Biochemist: A strand-borne phenylalanine sits among the hydrophobic residues of this site on an HTH araC/xylS-type domain-containing protein from the PVC group.

The target sequence is: MDPANLFHRLFDVIPGVFFFAKNRKGEVMFASQGILDLYHISDEAAIIGMTDFDLNPPDMARSYVQDDERIYASGKPLLNRVELWFDRFGMPDWSVVNKMLIRSRTGKILGIMGFSQTYEDRAKLLQPFQGISKAVSHIRQHYQDNISIRELARLSGLSPRQLERKFRSTFGVSPQQFLIKTRLLASCRTLRETVKSLAEIAFDCGFGDQSSFTRHFRRYIGMTPGQFRRKEVVKKIFS

The starting two-helix minibinder is: SKEEELEELAEEIDEHLEEFKEERREKEEEVREAARDGDREAYEEAKDDLYEFIYNSTQKLLFMGAFIIVILYDDDD

Co-folded model of the target and the binder:
Amino acid sequence: MDPANLFHRLFDVIPGVFFFAKNRKGEVMFASQGILDLYHISDEAAIIGMTDFDLNPPDMARSYVQDDERIYASGKPLLNRVELWFDRFGMPDWSVVNKMLIRSRTGKILGIMGFSQTYEDRAKLLQPFQGISKAVSHIRQHYQDNISIRELARLSGLSPRQLERKFRSTFGVSPQQFLIKTRLLASCRTLRETVKSLAEIAFDCGFGDQSSFTRHFRRYIGMTPGQFRRKEVVKKIFS
Amino acid sequence: SKEEELEELAEEIDEHLEEFKEERREKEEEVREAARDGDREAYEEAKDDLYEFIYNSTQKLLFMGAFIIVILYDDDD
């Protein structure tokens, strides 16, 4: 019995769901076909032993490693964590991840196993966030405009403090940071698909100026908008 | 032996996958039927049922995959 064949039989049946396993060193033990396709890896053996830093921009990789460290320290699974990753087209987008420890029969920790899928595919299942779904929808539809925290709280029937807590528990960020990330994700498609200047993109996405756009883009995407336009975010994978 | 355990697990996986594919087809058909009927409420309910089924099935698949890893990588006897 070829174990790799058994993994693929098991995990390749659900389109748009990405399964993975990593050992205690953070080295890939298994990645489903969707992950191999995303990273343009034709030889499955090539991904075995790679780490999050080998596969992803540094800021994303740090976030994943920090989450893994919390799981190892607490012994508790990470459930429905919303984080930045890639959609099936290779663009940065919100993703929902679930991770659990892999324990041997004697309780020895062997690593972490998990799956992820895009936020849109899981939005219905995350409806326990009903109290902020209107705020999330409003941000996604109107990120180009000025949006106040008071307005989002009003739409949700929450105080600003309650809104802040729900966004942090759901997305790991404040509502303001979520808005900034939403603007940045919208800019990623424009950067790749058009020749618009960075100043035009910054304005069209709701940033006050190019300097602010570039600073936030570098902070959250892990590279400059110019580097991203040249597809540097996937350079390690595609090269 | 590890090979015997993997073969037994493979048979269990195949049975589960057959049940999963059949139930998925049934729930997908319920969504299509509600859409053809123009019944918005039934359509949303069928979609919710399908998404919940996929979510629960994804969890079960993850657990089965964890067993594969335990069989392969657990050196404790």

How are its mutations judged?

Structural biologist: Structures and binding effects alike are computed, not measured. Mutated residues always belong to the binder, and their contact partners to the target. Each round modifies the current lead, which is replaced only when a variant ranks better.

Biochemist: Round one brings Gly65→Ala, Ile68→Leu and Asp74→Ser. Gly65 grazes target Phe11, Ile68 meets target Leu6 and Phe7, and loop residue Asp74 hydrogen-bonds to Arg105's backbone. What happens?

Structural biologist: Computed binding goes down sharply. Ala65 presses against Phe11 and Phe19, Leu68 keeps its partners, and Ser74 loses the hydrogen bond. Crowding and a loosened loop may both contribute.

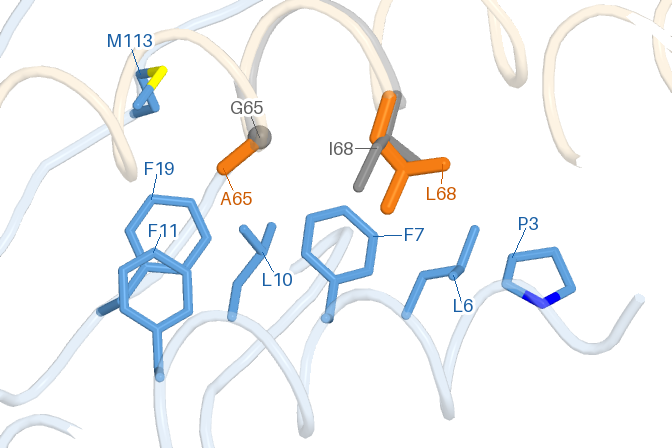
Gly65→Ala and Ile68→Leu near target Phe7 and Phe11, with old side chains gray, new ones orange and target residues blue. Dashes in these pictures mark polar contacts in a single prediction; the text counts only contacts that most of the models share.

Biochemist: What about Glu5→Met, Ile68→Ser and Tyr73→Ile? Glu5 forms a salt bridge with Arg105, and Tyr73 rests on Met29.

Structural biologist: The variant ranks far worse. It cannot be placed reliably, so I can only suspect the lost charge and hydrophobic bulk.

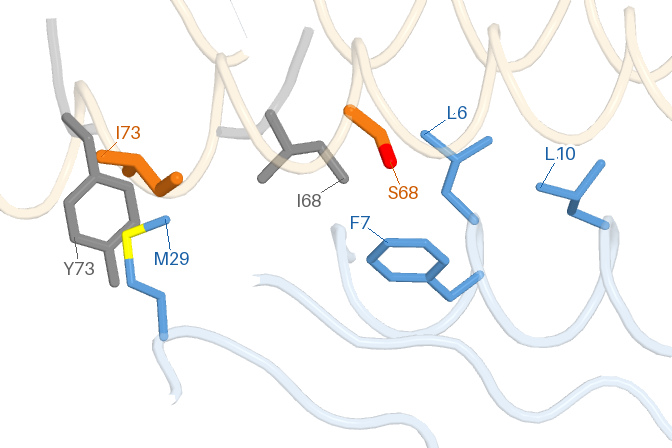
Tyr73→Ile and Ile68→Ser beside target Leu6, Phe7 and Met29.

Biochemist: And Leu17→Ile, Thr58→Ser and Gln59→Ile? Leu17 touches Arg9 and Val13, while the other two meet that strand phenylalanine, Phe115.

Structural biologist: Computed binding goes up, making this the current lead. Ile17 meets Leu10 and Val13, Ser58 and Ile59 retain Phe115, and binder Tyr55 gains a hydrogen bond to Asn98. Isoleucine plausibly suits the aromatic ring better than glutamine, though its contribution isn't isolated.

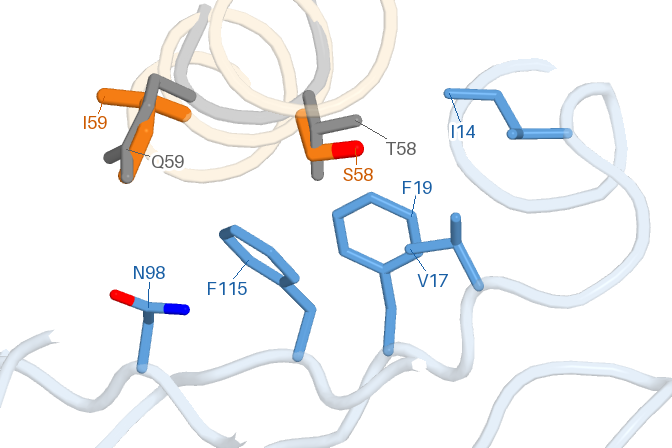
Thr58→Ser and Gln59→Ile beside target Phe19 and Phe115.

Biochemist: Next come Glu44→Asp, Tyr55→Ser and Val70→Ile. Glu44 pairs with Lys124, Tyr55 spans Asn80, Asn98, Phe115 and Arg122, and Val70 meets Ser104 and Arg105.

Structural biologist: The modelled interaction gets weaker. Asp44 loses the salt bridge, Ser55 only brushes Phe115, and Ile70 shifts toward Arg103. Serine is probably too short to replace tyrosine.

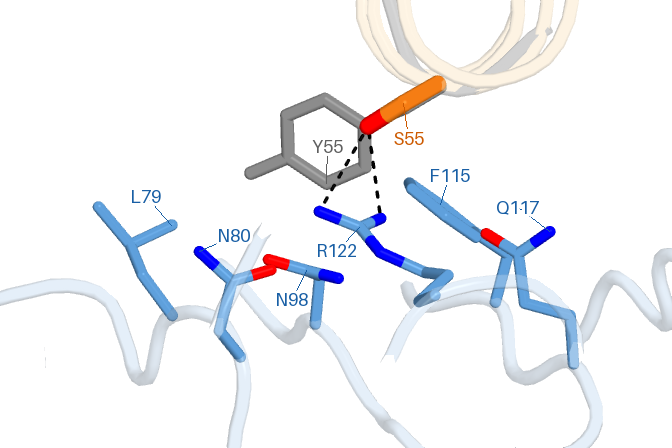
Tyr55→Ser near target Asn80, Asn98 and Phe115.

Biochemist: How about Glu44→Asp, Leu62→Pro and Val70→Leu? Leu62 nestles among Phe19, Met100, Met113 and Phe115.

Structural biologist: That is predicted to be severely damaging, and no dependable binding arrangement emerges. Proline likely disrupts the second helix at the heart of the interface.

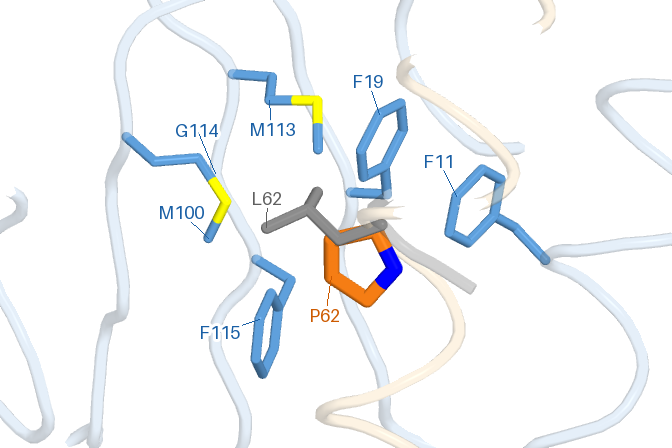
Leu62→Pro amid target Phe19, Met100, Met113 and Phe115.

Biochemist: Consider Asp48→Ile, Leu61→Val and Ile69→Val. Asp48 touches Lys124; Leu61 meets Leu10, Phe11, Ile14 and Phe19; Ile69 meets Phe7, Met29, Ile102 and Met113.

Structural biologist: Computed binding holds level. Ile48 finds Leu125, Val61 loses Ile14, and Val69 contacts Phe7, Phe30 and Ile102. The valines apparently preserve enough hydrophobic contact.

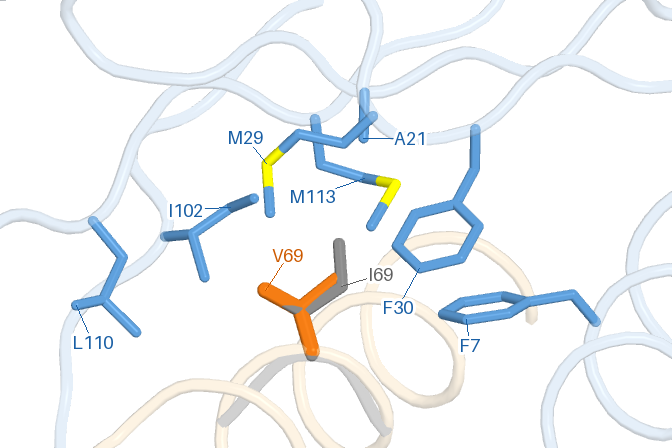
Ile69→Val near target Phe7, Phe30 and Ile102.

Biochemist: What of Ile59→Asp, Leu61→Tyr and Ile68→Leu, where the originals lie against Phe115, Phe11 and Phe7, respectively?

Structural biologist: It underperforms badly in silico. Tyr61 and Leu68 keep their partners, but Asp59 nearly leaves Phe115. A carboxylate probably suits that nonpolar surface poorly.

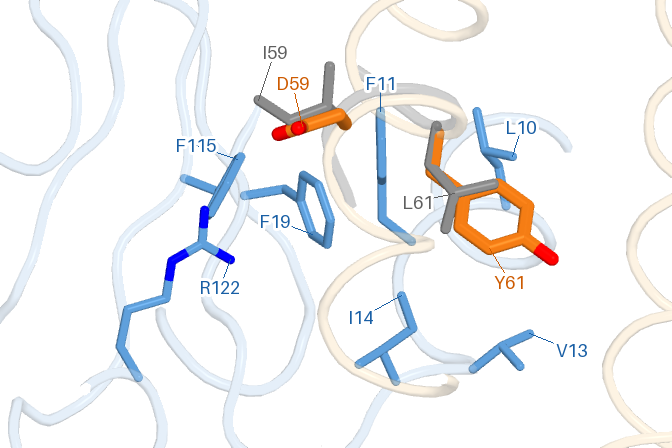
Leu61→Tyr and Ile59→Asp near target Phe11, Phe19 and Phe115.

Biochemist: And Asp48→Arg beside Lys124, with Ile68→Leu and Ile69→Leu around Phe7?

Structural biologist: They are predicted to be tolerated, without gain. Arg48 only skims Lys124, while both leucines retain Phe7. This suggests Leu68 is not the main problem in its earlier combinations.

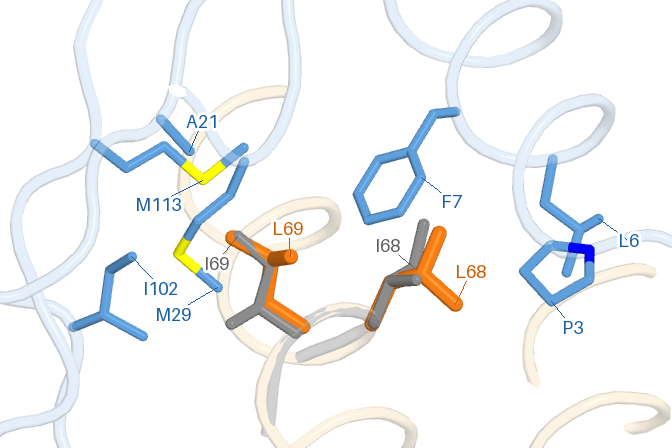
Ile69→Leu and Ile68→Leu around target Phe7 and Ile102.

Biochemist: Now Tyr51→Gln, Leu61→Val and Ile69→Phe. Tyr51 touches Asp121, and the others occupy their hydrophobic patches.

Structural biologist: The ranking hardly moves. Gln51 and Val61 keep their partners, and Phe69 adds Ala21 and Phe30. That pocket seems to accept extra bulk without rewarding it.

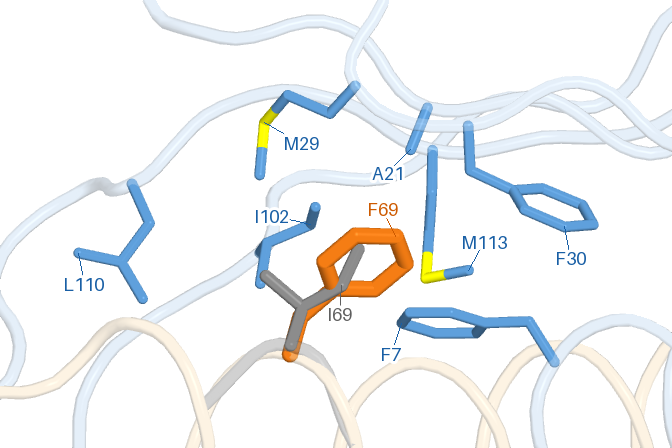
Ile69→Phe among target Phe7, Ala21, Met29 and Phe30.

Biochemist: What about Leu9→Ala, Tyr51→Gln and Leu61→Trp? Leu9 has no stable partner, Tyr51 meets Asp121, and Leu61 lies among Leu10, Phe11, Ile14 and Phe19.

Structural biologist: This outperforms the current lead in silico and replaces it. Trp61 keeps those partners, adds Val13 and hydrogen-bonds to Leu10's backbone. Ala9 stays unengaged, and Gln51 grazes Gln117. The indole's broad face and NH donor are a likely, though unisolated, explanation.

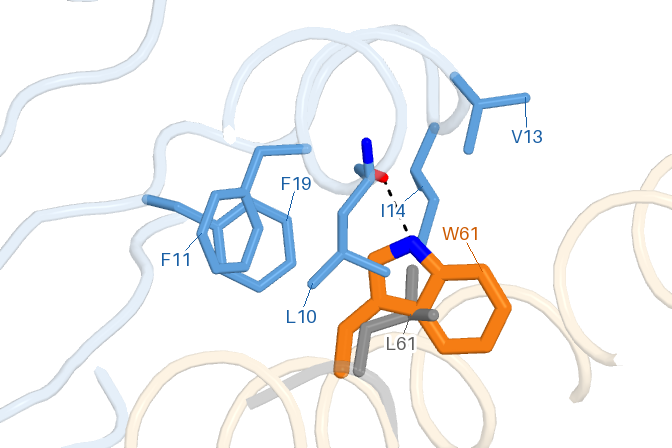
Leu61→Trp beside target Leu10, Phe11, Val13, Ile14 and Phe19.

Biochemist: And Glu29→Gln, Gly65→Ala and Asp75→Pro? Gly65 lightly touches the hydrophobic surface, and the others lack steady partners.

Structural biologist: It ranks worse. Ala65 contacts Phe7, Phe11 and Met113, while Pro75 brushes Lys108. Both Ala65 variants fall behind, hinting that even a methyl crowds this spot.

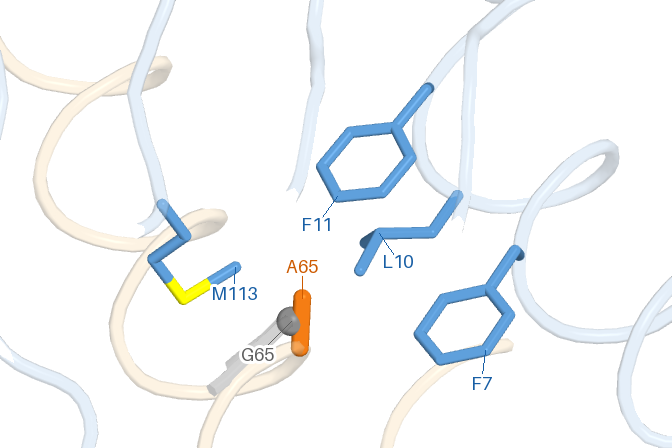
Gly65→Ala facing target Phe7, Phe11 and Met113.

Biochemist: Next are Glu5→Lys, Tyr55→Phe and Ser58→Glu. Glu5 pairs with Arg105, Tyr55 hydrogen-bonds to Asn80 and Asn98, and Ser58 meets Phe19 and Phe115.

Structural biologist: Computed binding goes down. Lys5 loses the salt bridge, Phe55 loses the hydrogen bonds, and Glu58 puts charge against aromatic rings. Any of these could be responsible.

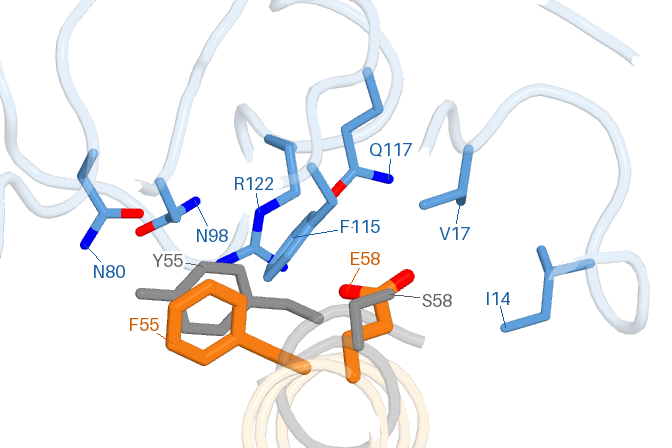
Tyr55→Phe and Ser58→Glu near target Asn80, Asn98 and Phe115.

Biochemist: How do Phe20→Leu, Phe63→Ile and Met64→Gln fare? Phe20 covers Val13 and Ile14, Phe63 meets Met100, and Met64 meets Leu10.

Structural biologist: Together they are predicted to be damaging. Leu20 keeps its partners, but Ile63 and Gln64 scarcely reach theirs, probably thinning the hydrophobic cover.

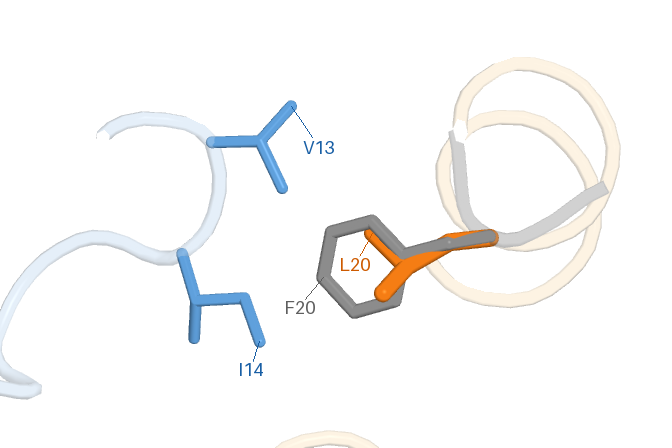
Phe20→Leu against target Val13 and Ile14.

Biochemist: And Glu5→Asp, Leu6→Met and Tyr55→Asn? Binder Leu6 grazes the target's amino terminus, while Glu5 and Tyr55 hold Arg105 and the asparagines.

Structural biologist: The variant underperforms in silico. Met6 settles on Met1, but Asp5 and Asn55 lose their polar bonds. Reach appears to matter alongside polarity.

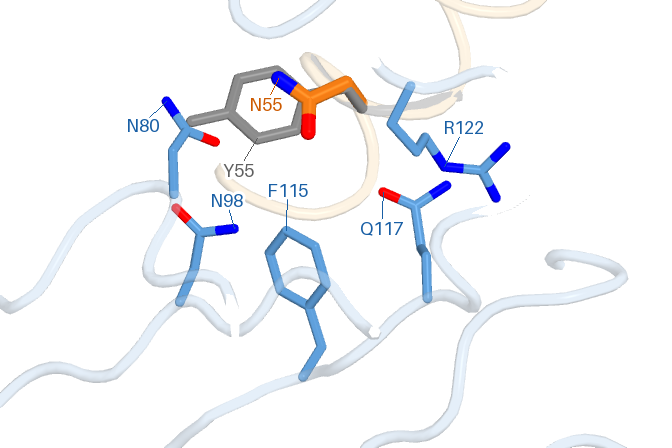
Tyr55→Asn near target Asn80, Asn98 and Phe115.

Biochemist: What about Ser57→Thr, Phe63→Met and Val70→Ala? Ser57 brushes Ile14, Phe63 touches Met100, and Val70 meets Ser104 and Arg105.

Structural biologist: Computed binding is essentially unchanged. Thr57 engages Ile14, Met63 retains Met100, and Ala70 retains Ser104, which may be enough.

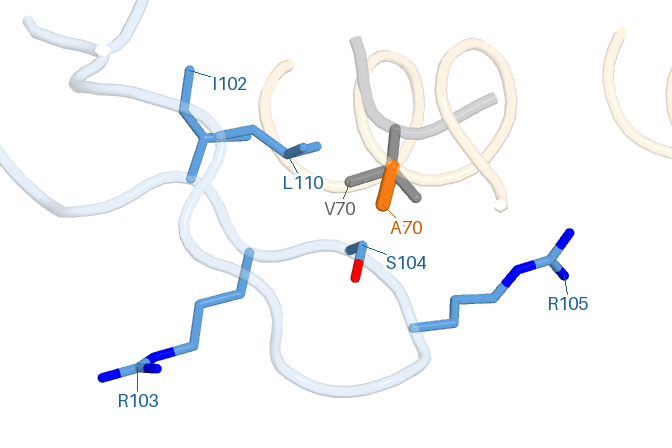
Val70→Ala beside target Ser104 and Arg105.

Biochemist: Then Ser58→Thr, Leu72→Tyr and Asp74→Ile? Ser58 meets Phe19 and Phe115, Leu72 touches Pro3 and Phe7, and Asp74 holds Arg105 by hydrogen bond and salt bridge.

Structural biologist: The modelled interaction gets much weaker. Thr58 adds Ile14 and Val17, Tyr72 loses Phe7, and Ile74 loses both links to Arg105. Given round one, I suspect position 74.

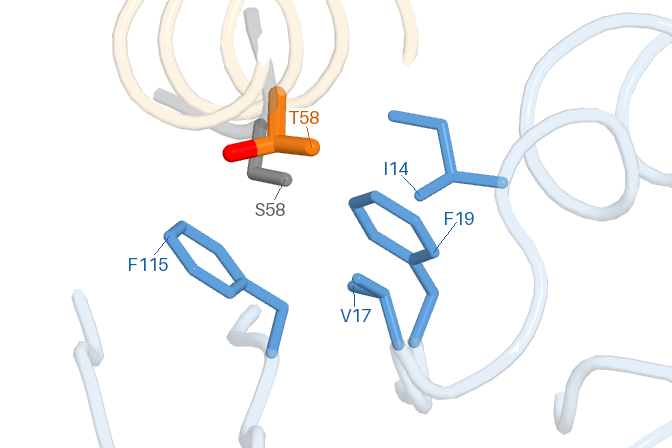
Ser58→Thr among target Ile14, Val17, Phe19 and Phe115.

Biochemist: And Met64→Glu, Ile68→Met and Val70→Gly, replacing residues that touch Leu10, Phe7 and Ser104, respectively?

Structural biologist: That ranks worse. Met68 keeps its partners, but Glu64 leaves Leu10 and Gly70 makes only glancing contact. Misplaced charge and a floppier helix are plausible causes.

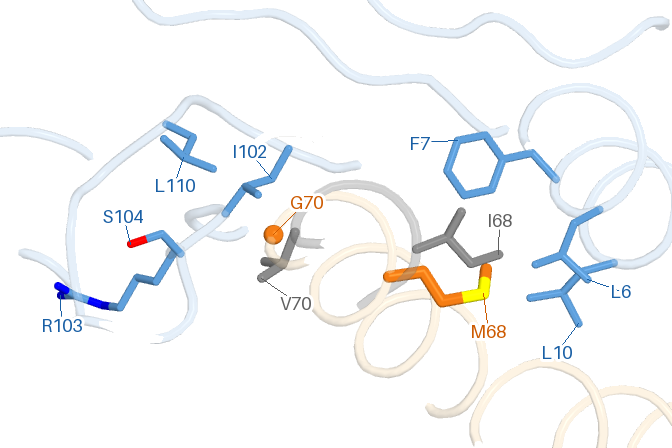
Val70→Gly and Ile68→Met near target Phe7, Ile102 and Ser104.

Biochemist: What of Leu6→Pro, Asp14→Glu and Tyr73→Phe? Binder Leu6 skims the target's amino terminus, Asp14 pairs with Arg9, and Tyr73 meets Met29.

Structural biologist: Computed binding goes down. Glu14 and Phe73 keep their partners and Pro6 still grazes Met1, so contacts explain little. Proline may disturb the first helix.

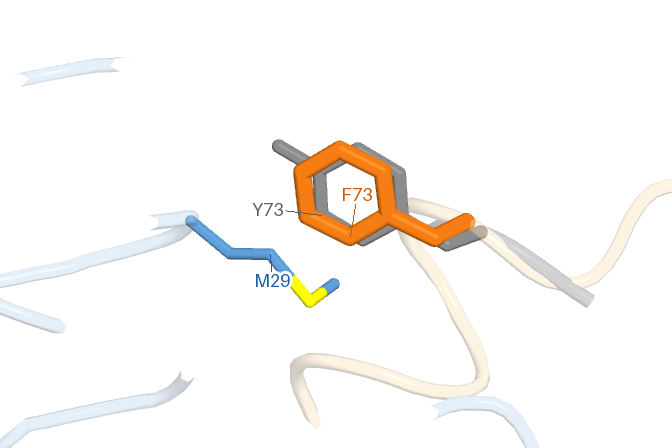
Tyr73→Phe beside target Met29.

Biochemist: Which design comes out on top?

Structural biologist: The lead from round ten, carrying Leu9→Ala, Leu17→Ile, Tyr51→Gln, Thr58→Ser, Gln59→Ile and Leu61→Trp. It ranks far better than the start, with a confidently predicted interface.

Its sequence is: SKEEELEEAAEEIDEHIEEFKEERREKEEEVREAARDGDREAYEEAKDDLQEFIYNSSIKWLFMGAFIIVILYDDDD

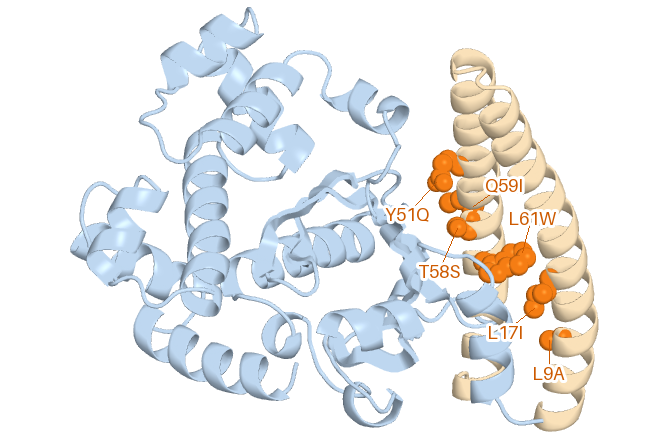
The final complex, with the target pale blue, the binder pale orange and side chains differing from the start as orange spheres.

Biochemist: So what does this target want from a binder?

Structural biologist: The predictions favor a largely hydrophobic second helix: Ile59 against target Phe115, Trp61 beside Leu10 and Phe11, Leu62 on Met100 and Met113, and nonpolar residues at binder positions 63, 64, 68 and 69, with 69 accepting several sizes. Small Ser58 and Gly65 appear to let that helix sit close.

Around this core, they favor polar side chains that reach their partners: Tyr55 for target Asn80 and Asn98, and Glu5 and Asp74 for Arg105. Because mutations come in groups, these preferences remain inferences. The variants that rank worse suggest avoiding helical prolines, acidic residues at binder positions 58, 59 and 64, added bulk at 65, and the loss of those polar anchors.